# Mutating a minibinder against a KH domain-containing protein

The target is a KH domain-containing protein from an Elusimicrobiota bacterium.

Target sequence, possibly a single domain: MNDLISYMISSILGDKNDVNITLVENENELRVQINASSSSKSKLIGRDGKVINSMREYLRAISKKFNKRVYIEINEN

Starting binder sequence: DELEDEIYKTFKKLSKAIADGESKSKIKKIYNKLKKLVKKAKKEDPKQSALIKLIAAMMSIYRGMVKSGEPEMLKNN

Modelled complex:
């Protein structure tokens, strides 16, 4: 899961980026905490929230165990 | 942009089909539609938006999962 999220972020921001990712997962939820600059946060959210929503929907979809609740939180440095 | 909106809509449809466990044939149909739309978007704007970059990455992940028959990226490392 961590490698997947890192890959998605690198696709948006590039391999040399300023994000720090903390991942917490249990049976019922997946919580992704991202620390990023204001500029990187803006790109990760995208116009009308489409980028972050796409990421959330995809992570939910590929979790075969159950439709876990997916929380993505982006904090500014 | 109407093309980005269509890509976003099609990606959501793909994600739902994966989550619902739809047939490989149906998922492949949606995947191919999305691939064509993304290819068109790359031609129209060589500087790809964050949304297009993310969706292309997630399509690559899904293709790798289908080849292995296992969503290994869903496992915690």
């Amino acid at each position: 899961m961590n490698d997947l999220i890192s890959y998605m972020i690198s696709s948006i921001l590039g391999d040399k980026n300023d994000v720090n990712i903390t991942l917490v997962e249990n049976e019922n939820e997946l919580r992704v905490q991202i620390n990023a600059s204001s500029s990187s946060k803006s790109k990760l959210i995208g116009r009308d929230g489409k980028v972050i929503n796409s990421m959330r929907e995809y992570l939910r979809a590929i979790s075969k165990k159950f439709n876990k609740r997916v929380y993505i939180e982006i904090n500014e440095n | 942009d109407e093309l980005e909106d269509e890509i976003y809509k099609t990606f959501k449809k793909l994600s739902k089909a994966i989550a619902d466990g739809e047939s490989k044939s149906k998922i492949k149909k949606i995947y191919n539609k999305l691939k064509k739309l993304v290819k068109k978007a790359k031609k129209e704007d060589p500087k790809q938006s964050a949304l297009i970059k993310l969706i292309a990455a997630m399509m690559s992940i899904y293709r790798g999962m289908v080849k292995s028959g296992e969503p290994e990226m869903l496992k915690n490392n």

All structures and binding effects described here are predicted by computer rather than measured in a laboratory.

## Asp5Tyr and Ala50Met

With Asp5Tyr and Ala50Met, the mutant scores below the starting binder, which remains the template for further mutations. In binder helix 3, Met50 reaches target Ile12 and Lys43, which alanine only grazes. In helix 1, however, Tyr5 gives up the aspartate's salt bridge to target Lys50, a loss that may outweigh the added packing.

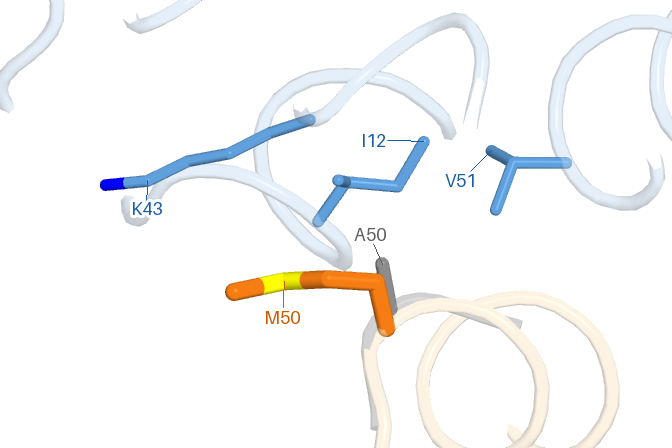
Ala50Met beside target Ile12, Lys43 and Val51, with the old side chain gray, the new one orange and target residues blue. In every panel, a dashed line is a polar contact in that particular model; the text counts only contacts that most of the models share.

## Ala19Pro and Ile61His

Ala19Pro and Ile61His increase predicted affinity greatly, and this mutant becomes the template. Pro19 rests against target Ala61, as alanine does. In helix 3, His61 keeps the contact with target Leu4 but trades target Tyr7 for Tyr58, to which it also hydrogen-bonds. A ring that can both pack and bond is a plausible source of the gain, although neither mutation is tested alone.

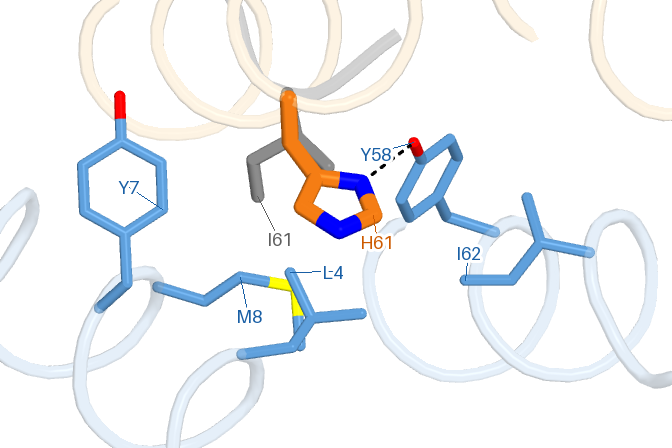
Ile61His among target Leu4, Tyr7, Met8, Tyr58 and Ile62.

## Leu51Pro and Lys53Arg

Leu51Pro with Lys53Arg makes a far poorer predicted binder than the template. Arg53 gains hydrogen bonds to the target backbone at Ser11 and Ile12, while Pro51 keeps target Val51 but loses Lys50. Proline lacks a backbone amide hydrogen, so it may also unsettle this part of helix 3.

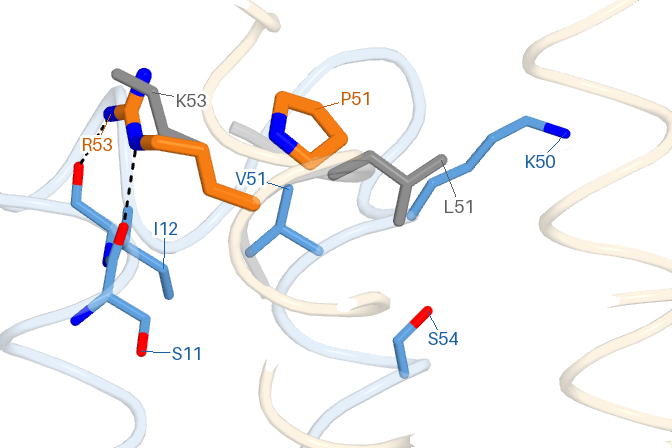
Leu51Pro and Lys53Arg near target Ser11, Ile12, Lys50 and Val51.

## Phe11His and Tyr62Phe

The mutant carrying Phe11His and Tyr62Phe is far inferior by the score. His11 still meets target Ser54 but loses phenylalanine's contact with Tyr58. Phe62 stays against that same target tyrosine, without the backbone hydrogen bond that binder Tyr62 makes with it. Both mutations loosen the hold on target Tyr58, which may explain the drop.

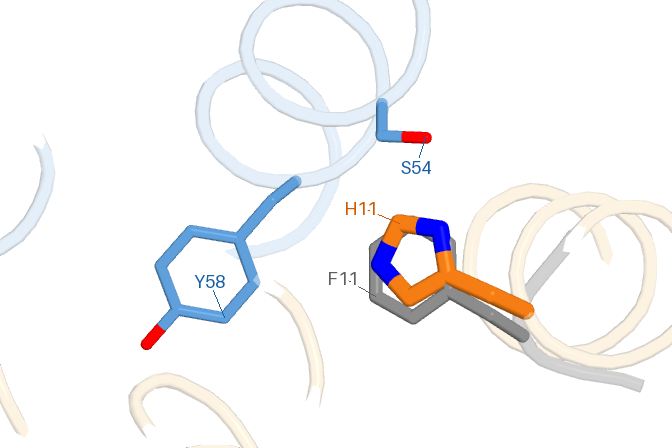
Phe11His beside target Ser54 and Tyr58.

## Tyr8Phe, Ile18Leu, Leu54Lys and Met58Glu

Together, Tyr8Phe, Ile18Leu, Leu54Lys and Met58Glu decrease predicted affinity sharply. The mutant cannot be placed reliably on the target, so its contacts are unknown. In the template, Leu54 and Met58 cover a largely hydrophobic patch that includes target Met8, Ile12, Val51, Met55 and Tyr58. Burying charges there is probably more costly than the conservative changes in helix 1.

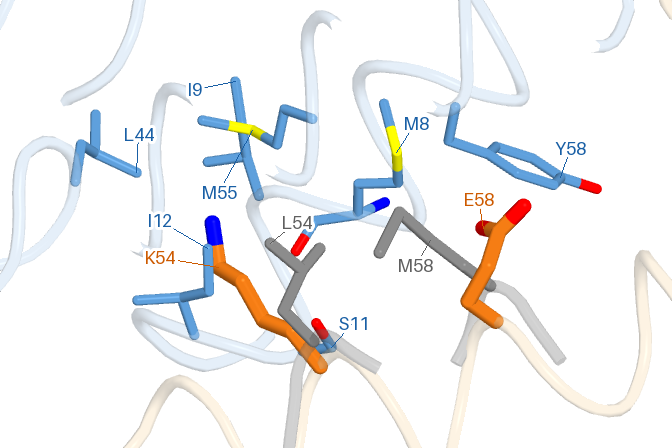
Leu54Lys and Met58Glu, laid onto the template's pose, near target Met8, Ile12, Met55 and Tyr58.

## Pro19Ala and His61Glu

Pro19Ala plus His61Glu is expected to give a weaker binder. Ala19 preserves the contact with target Ala61. Glu61 lies against target Leu4, Tyr7 and Tyr58 but lacks histidine's hydrogen bond to Tyr58. A carboxylate probably fits poorly among these largely nonpolar neighbors.

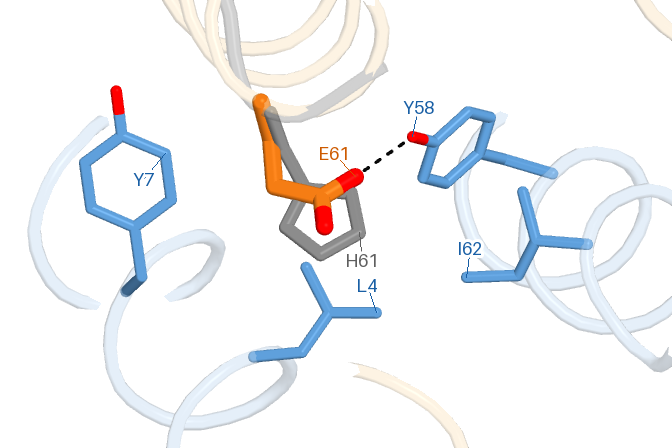
His61Glu among target Leu4, Tyr7, Tyr58 and Ile62.

## Ala50Met, Leu54Phe, Ala57His and His61Phe

Combining Ala50Met, Leu54Phe, Ala57His and His61Phe yields a mutant that scores far below the template. Met50 reaches target Ile12 and Lys43, Phe54 exchanges target Val51 for Ser54, and His57 leans on target Ser11. Phe61 cannot hydrogen-bond to target Tyr58, and the backbone hydrogen bonds linking binder Met58 and Tyr62 to that residue also disappear. So much added bulk may keep helix 3 from seating well.

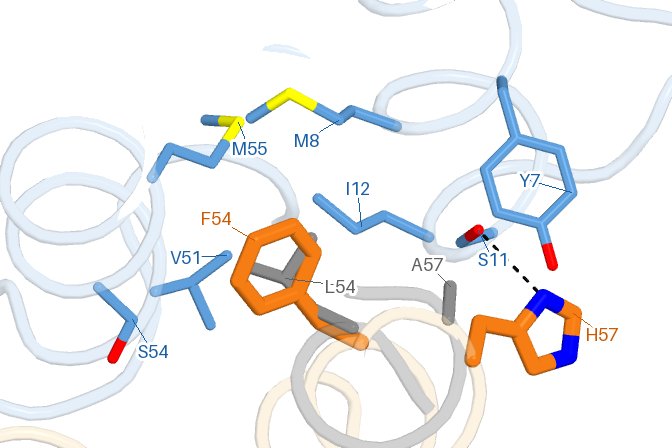
Leu54Phe and Ala57His facing target Tyr7, Met8, Ser11, Ile12 and Met55.

## Phe11Leu and Met58Ile

Phe11Leu and Met58Ile leave predicted affinity about unchanged, and the template stays. Leu11 loses target Tyr58. Ile58 still touches that tyrosine but gives up the backbone hydrogen bond to it, along with contacts to target Met8 and Ser54. New packing elsewhere, including binder Lys53 against target Ile12, may compensate.

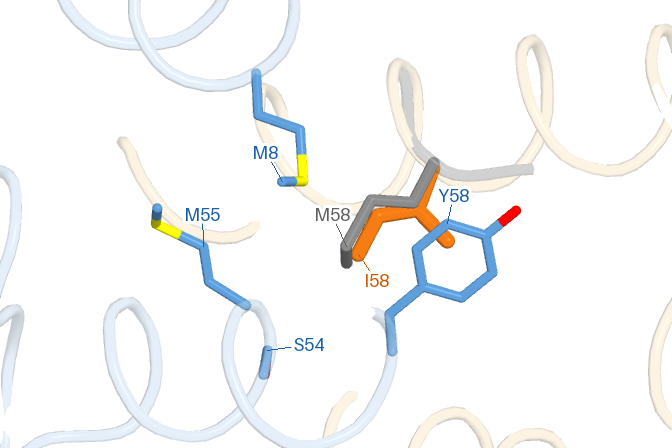
Met58Ile beside target Met8, Ser54, Met55 and Tyr58.

## Asp5Glu, Ala57Met, Met58Phe and Tyr62Gly

Asp5Glu, Ala57Met, Met58Phe and Tyr62Gly produce a much poorer predicted binder. Glu5 pairs with target Lys50, whereas the template's aspartate also reaches Arg47. Met57 spreads onto target Met8 and Tyr58, Phe58 leaves Met8 and Ser54 for target Ala61, and Gly62 loses hold of the target. The binder shifts, and its Leu54 parts from target Ile12 and Val51, suggesting crowding at the center of the interface.

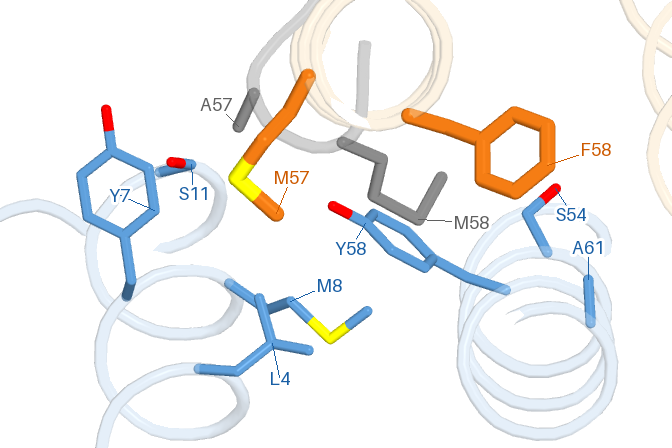
Met58Phe and Ala57Met near target Tyr7, Met8, Ser54, Tyr58 and Ala61.

## Phe11Val, Leu51Ala, Lys53Arg and Leu54Met

With Phe11Val, Leu51Ala, Lys53Arg and Leu54Met, predicted affinity decreases steeply. The smaller Val11 and Ala51 lose target Tyr58 and Lys50, respectively, and only graze their remaining partners. Arg53 again bonds to the target backbone and Met54 keeps leucine's neighbors, but this apparently cannot offset the lost packing.

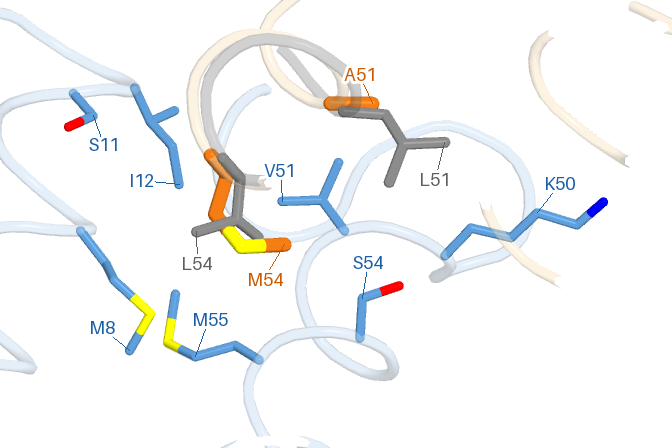
Leu54Met and Leu51Ala near target Met8, Ile12, Lys50, Val51 and Met55.

## Ser15Ala and Pro19Gly

Ser15Ala with Pro19Gly is superior by the score and becomes the template, retaining His61. Both mutations lie in helix 1. Ala15 sits against target Glu57 as serine does, while Gly19 has less contact with target Ala61 than proline has. These contacts do not explain the gain.

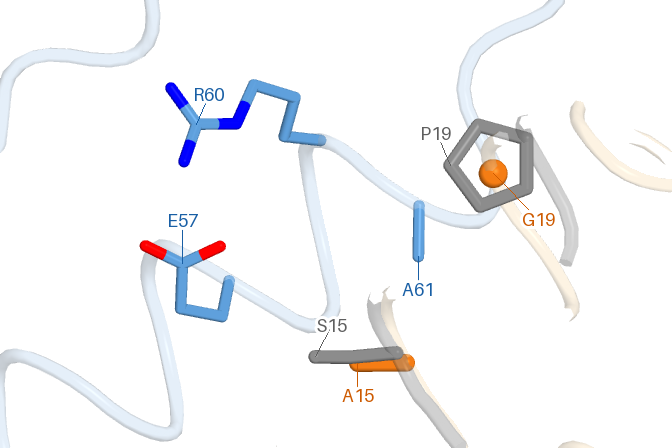
Pro19Gly and Ser15Ala opposite target Glu57, Arg60 and Ala61.

## Phe11Val, Leu54Met, Ser60Leu and Leu74Phe

The mutant with Phe11Val, Leu54Met, Ser60Leu and Leu74Phe scores below the new template. In helix 4, Phe74 gains target Met1 and Phe66. Met54 still covers the hydrophobic patch, and Leu60, like serine, merely brushes target Tyr7. Val11 again gives up most of phenylalanine's contact with target Ser54 and Tyr58, making it a reasonable suspect.

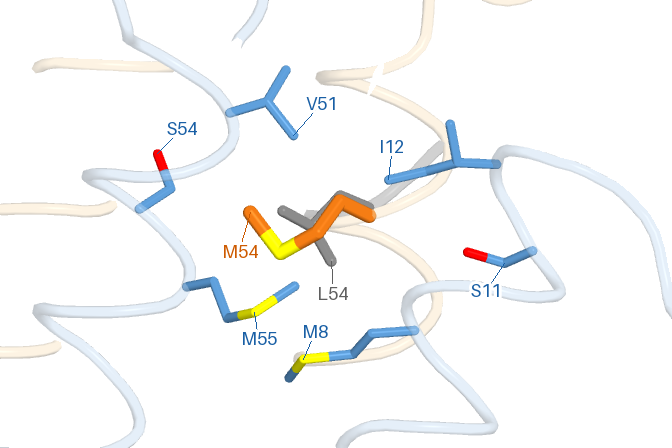
Leu54Met among target Met8, Ile12, Val51, Ser54 and Met55.

## Leu54Val and Met73Asp

Leu54Val and Met73Asp score about level with the template and are not carried forward. The shorter Val54 loses target Val51 but keeps Met8, Ile12 and Met55, and binder residue 73 has no lasting contact in either form. The backbone hydrogen bond between binder Met58 and target Tyr58 disappears, so it seems dispensable.

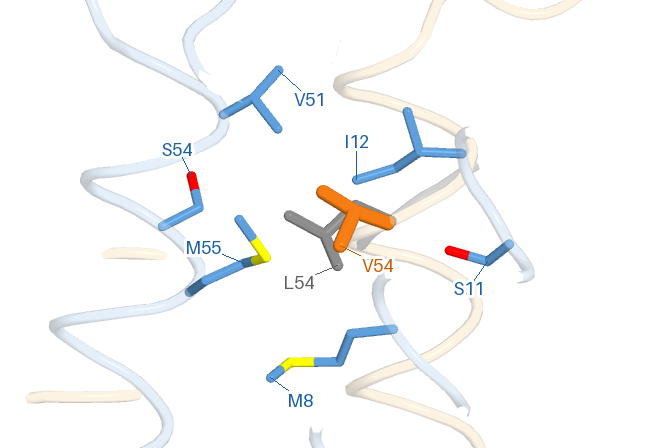
Leu54Val facing target Met8, Ile12, Val51 and Met55.

## Tyr8Arg, Lys12Arg, Leu54Val and Ala57Gly

Tyr8Arg, Lys12Arg, Leu54Val and Ala57Gly are expected to make a much weaker binder. Arg12 gains a salt bridge to target Glu57, but Arg8 loses tyrosine's hydrogen bond to target Asn53, and Gly57 scarcely reaches target Tyr7. Val54 keeps leucine's partners and is tolerated in the previous mutant, so the losses at binder positions 8 and 57 are likelier causes.

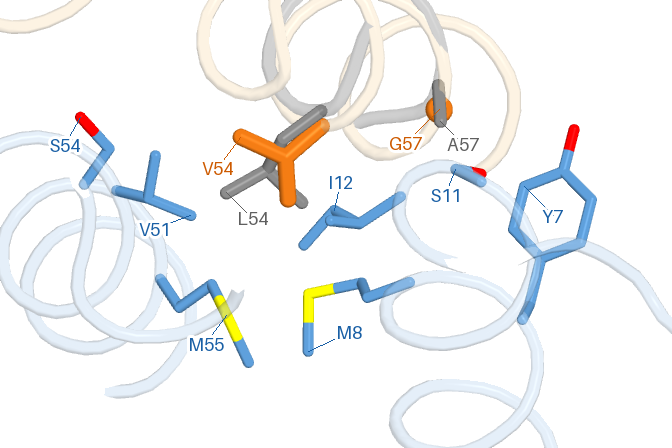
Leu54Val and Ala57Gly near target Tyr7, Met8, Ser11, Ile12 and Met55.

## Phe11Met and Ala57Leu

Phe11Met paired with Ala57Leu is inferior by the score. Met11 loses target Tyr58, while Leu57 touches target Met8 as well as Tyr7. The binder moves on the target, as it does in the mutant containing Ala57Met, which suggests that position 57 has little spare room.

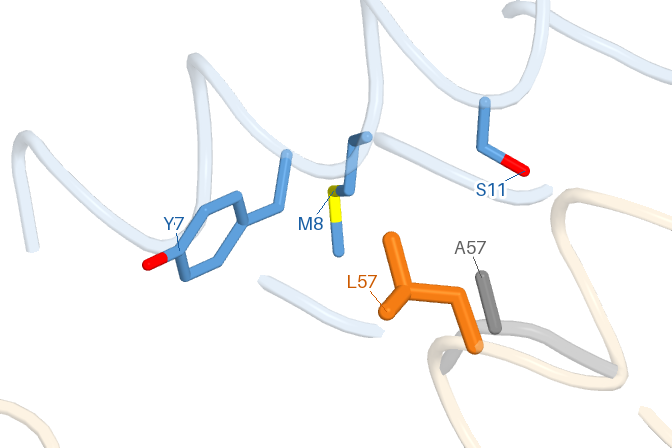
Ala57Leu beside target Tyr7, Met8 and Ser11.

## Tyr8Glu and Met65Lys

After Tyr8Glu and Met65Lys, predicted affinity decreases. Glu8 forms a salt bridge with target Lys50 but forfeits the hydrogen bond to Asn53. In helix 3, Lys65 largely withdraws from target Ile62, a nonpolar partner that presumably suits methionine better.

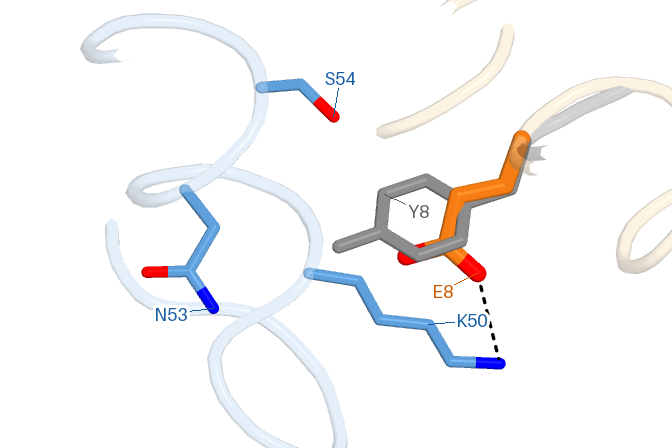
Tyr8Glu beside target Lys50, Asn53 and Ser54.

## Tyr8Leu, Ala57Leu, Tyr62Lys and Lys75Arg

Tyr8Leu, Ala57Leu, Tyr62Lys and Lys75Arg give a far poorer predicted binder. Its position on the target is uncertain, so only the template offers clues. Leu8 cannot reproduce the hydrogen bond to target Asn53, Leu57 may crowd target Tyr7, and Lys62 replaces a ring against target Tyr58 with a charge. Binder Lys75 has no persistent contact to lose.

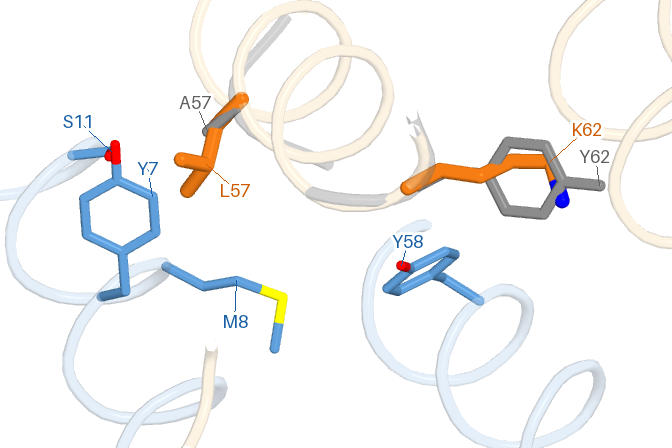
Ala57Leu and Tyr62Lys with target Tyr7, Met8, Ser11 and Tyr58.

## Ala57Val and His61Leu

With Ala57Val and His61Leu, the mutant scores far below the template. Val57 keeps target Tyr7 and adds Ser11. Leu61 lies against target Leu4 and Tyr7, like the original isoleucine, and neither touches nor bonds to Tyr58. This supports a role for histidine, though extra bulk at binder position 57 may contribute.

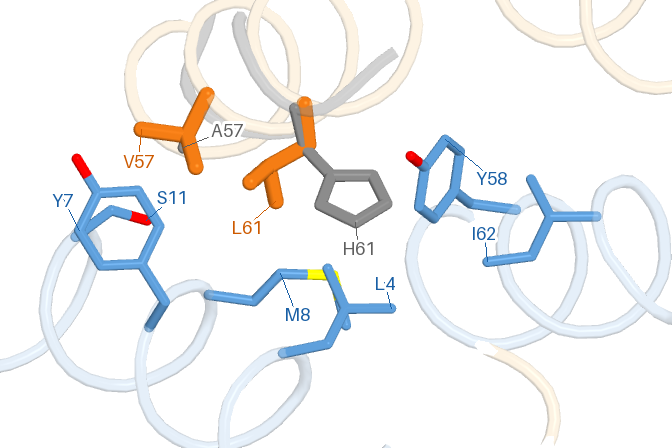
His61Leu and Ala57Val near target Leu4, Tyr7, Ser11 and Tyr58.

## Asp1Ser, Glu44Ile, Leu54Val and Met58Ile

Asp1Ser, Glu44Ile, Leu54Val and Met58Ile together make a better predicted binder, and all are kept. Ser1, at the chain's start, and Ile44, in helix 2, do not engage the target. Val54 and Ile58 pack against the same target residues as their predecessors, without the backbone hydrogen bond to Tyr58.

Elsewhere, binder Asp20 gains a salt bridge to target Lys64 and binder Lys53 meets target Ser11, while binder Phe11 and Leu51 lose target Tyr58 and Val51, respectively. Both new contacts also appear in lower-scoring mutants, so the cause of the improvement is unclear.

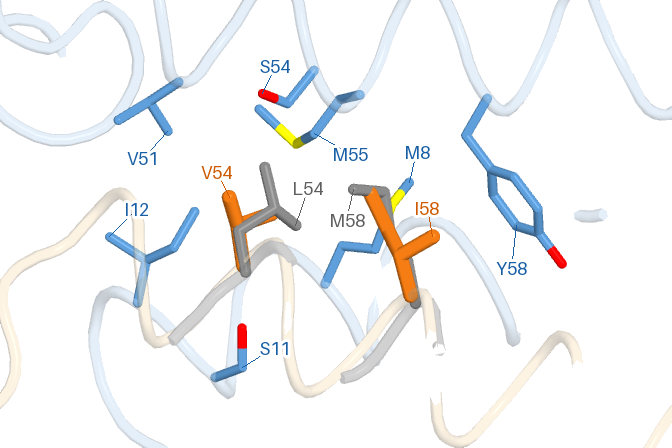
Leu54Val and Met58Ile against target Met8, Ile12, Val51, Ser54, Met55 and Tyr58.

## The final design and what the target wants

This last mutant is the best overall, with a confidently modelled interface and a predicted affinity far above that of the starting binder. It carries Asp1Ser, Ser15Ala, Ala19Gly, Glu44Ile, Leu54Val, Met58Ile and Ile61His.

Final binder sequence: SELEDEIYKTFKKLAKAIGDGESKSKIKKIYNKLKKLVKKAKKIDPKQSALIKVIAAIMSHYRGMVKSGEPEMLKNN

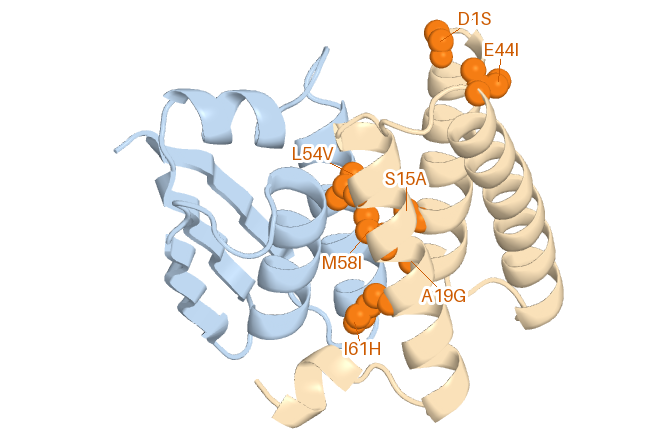
The final complex, with the target pale blue, the binder pale orange and side chains that differ from the start as orange spheres.

Because every mutant combines mutations, the preferences of single positions are inferences. In binder helix 3, the predictions favor medium-sized hydrophobic side chains at 54 and 58, covering target Met8, Ile12, Val51, Met55 and Tyr58, with alanine at 57 against target Tyr7. They also favor binder His61 and Tyr62, which combine packing and hydrogen bonding at target Tyr58, flanked by nonpolar binder Leu51 and Met65.

In helix 1, the favored designs keep Asp5 and Tyr8 beside target Lys50 and Phe11 against target Ser54, and they pair Ala15 with Gly19.

The predictions disfavor mutants with charges or aromatic rings at binder positions 54 and 58, anything larger or smaller than alanine at 57, proline or alanine at 51, or replacements for His61 and Tyr62. An added salt bridge or hydrogen bond at the edge is not expected to rescue a disturbed center.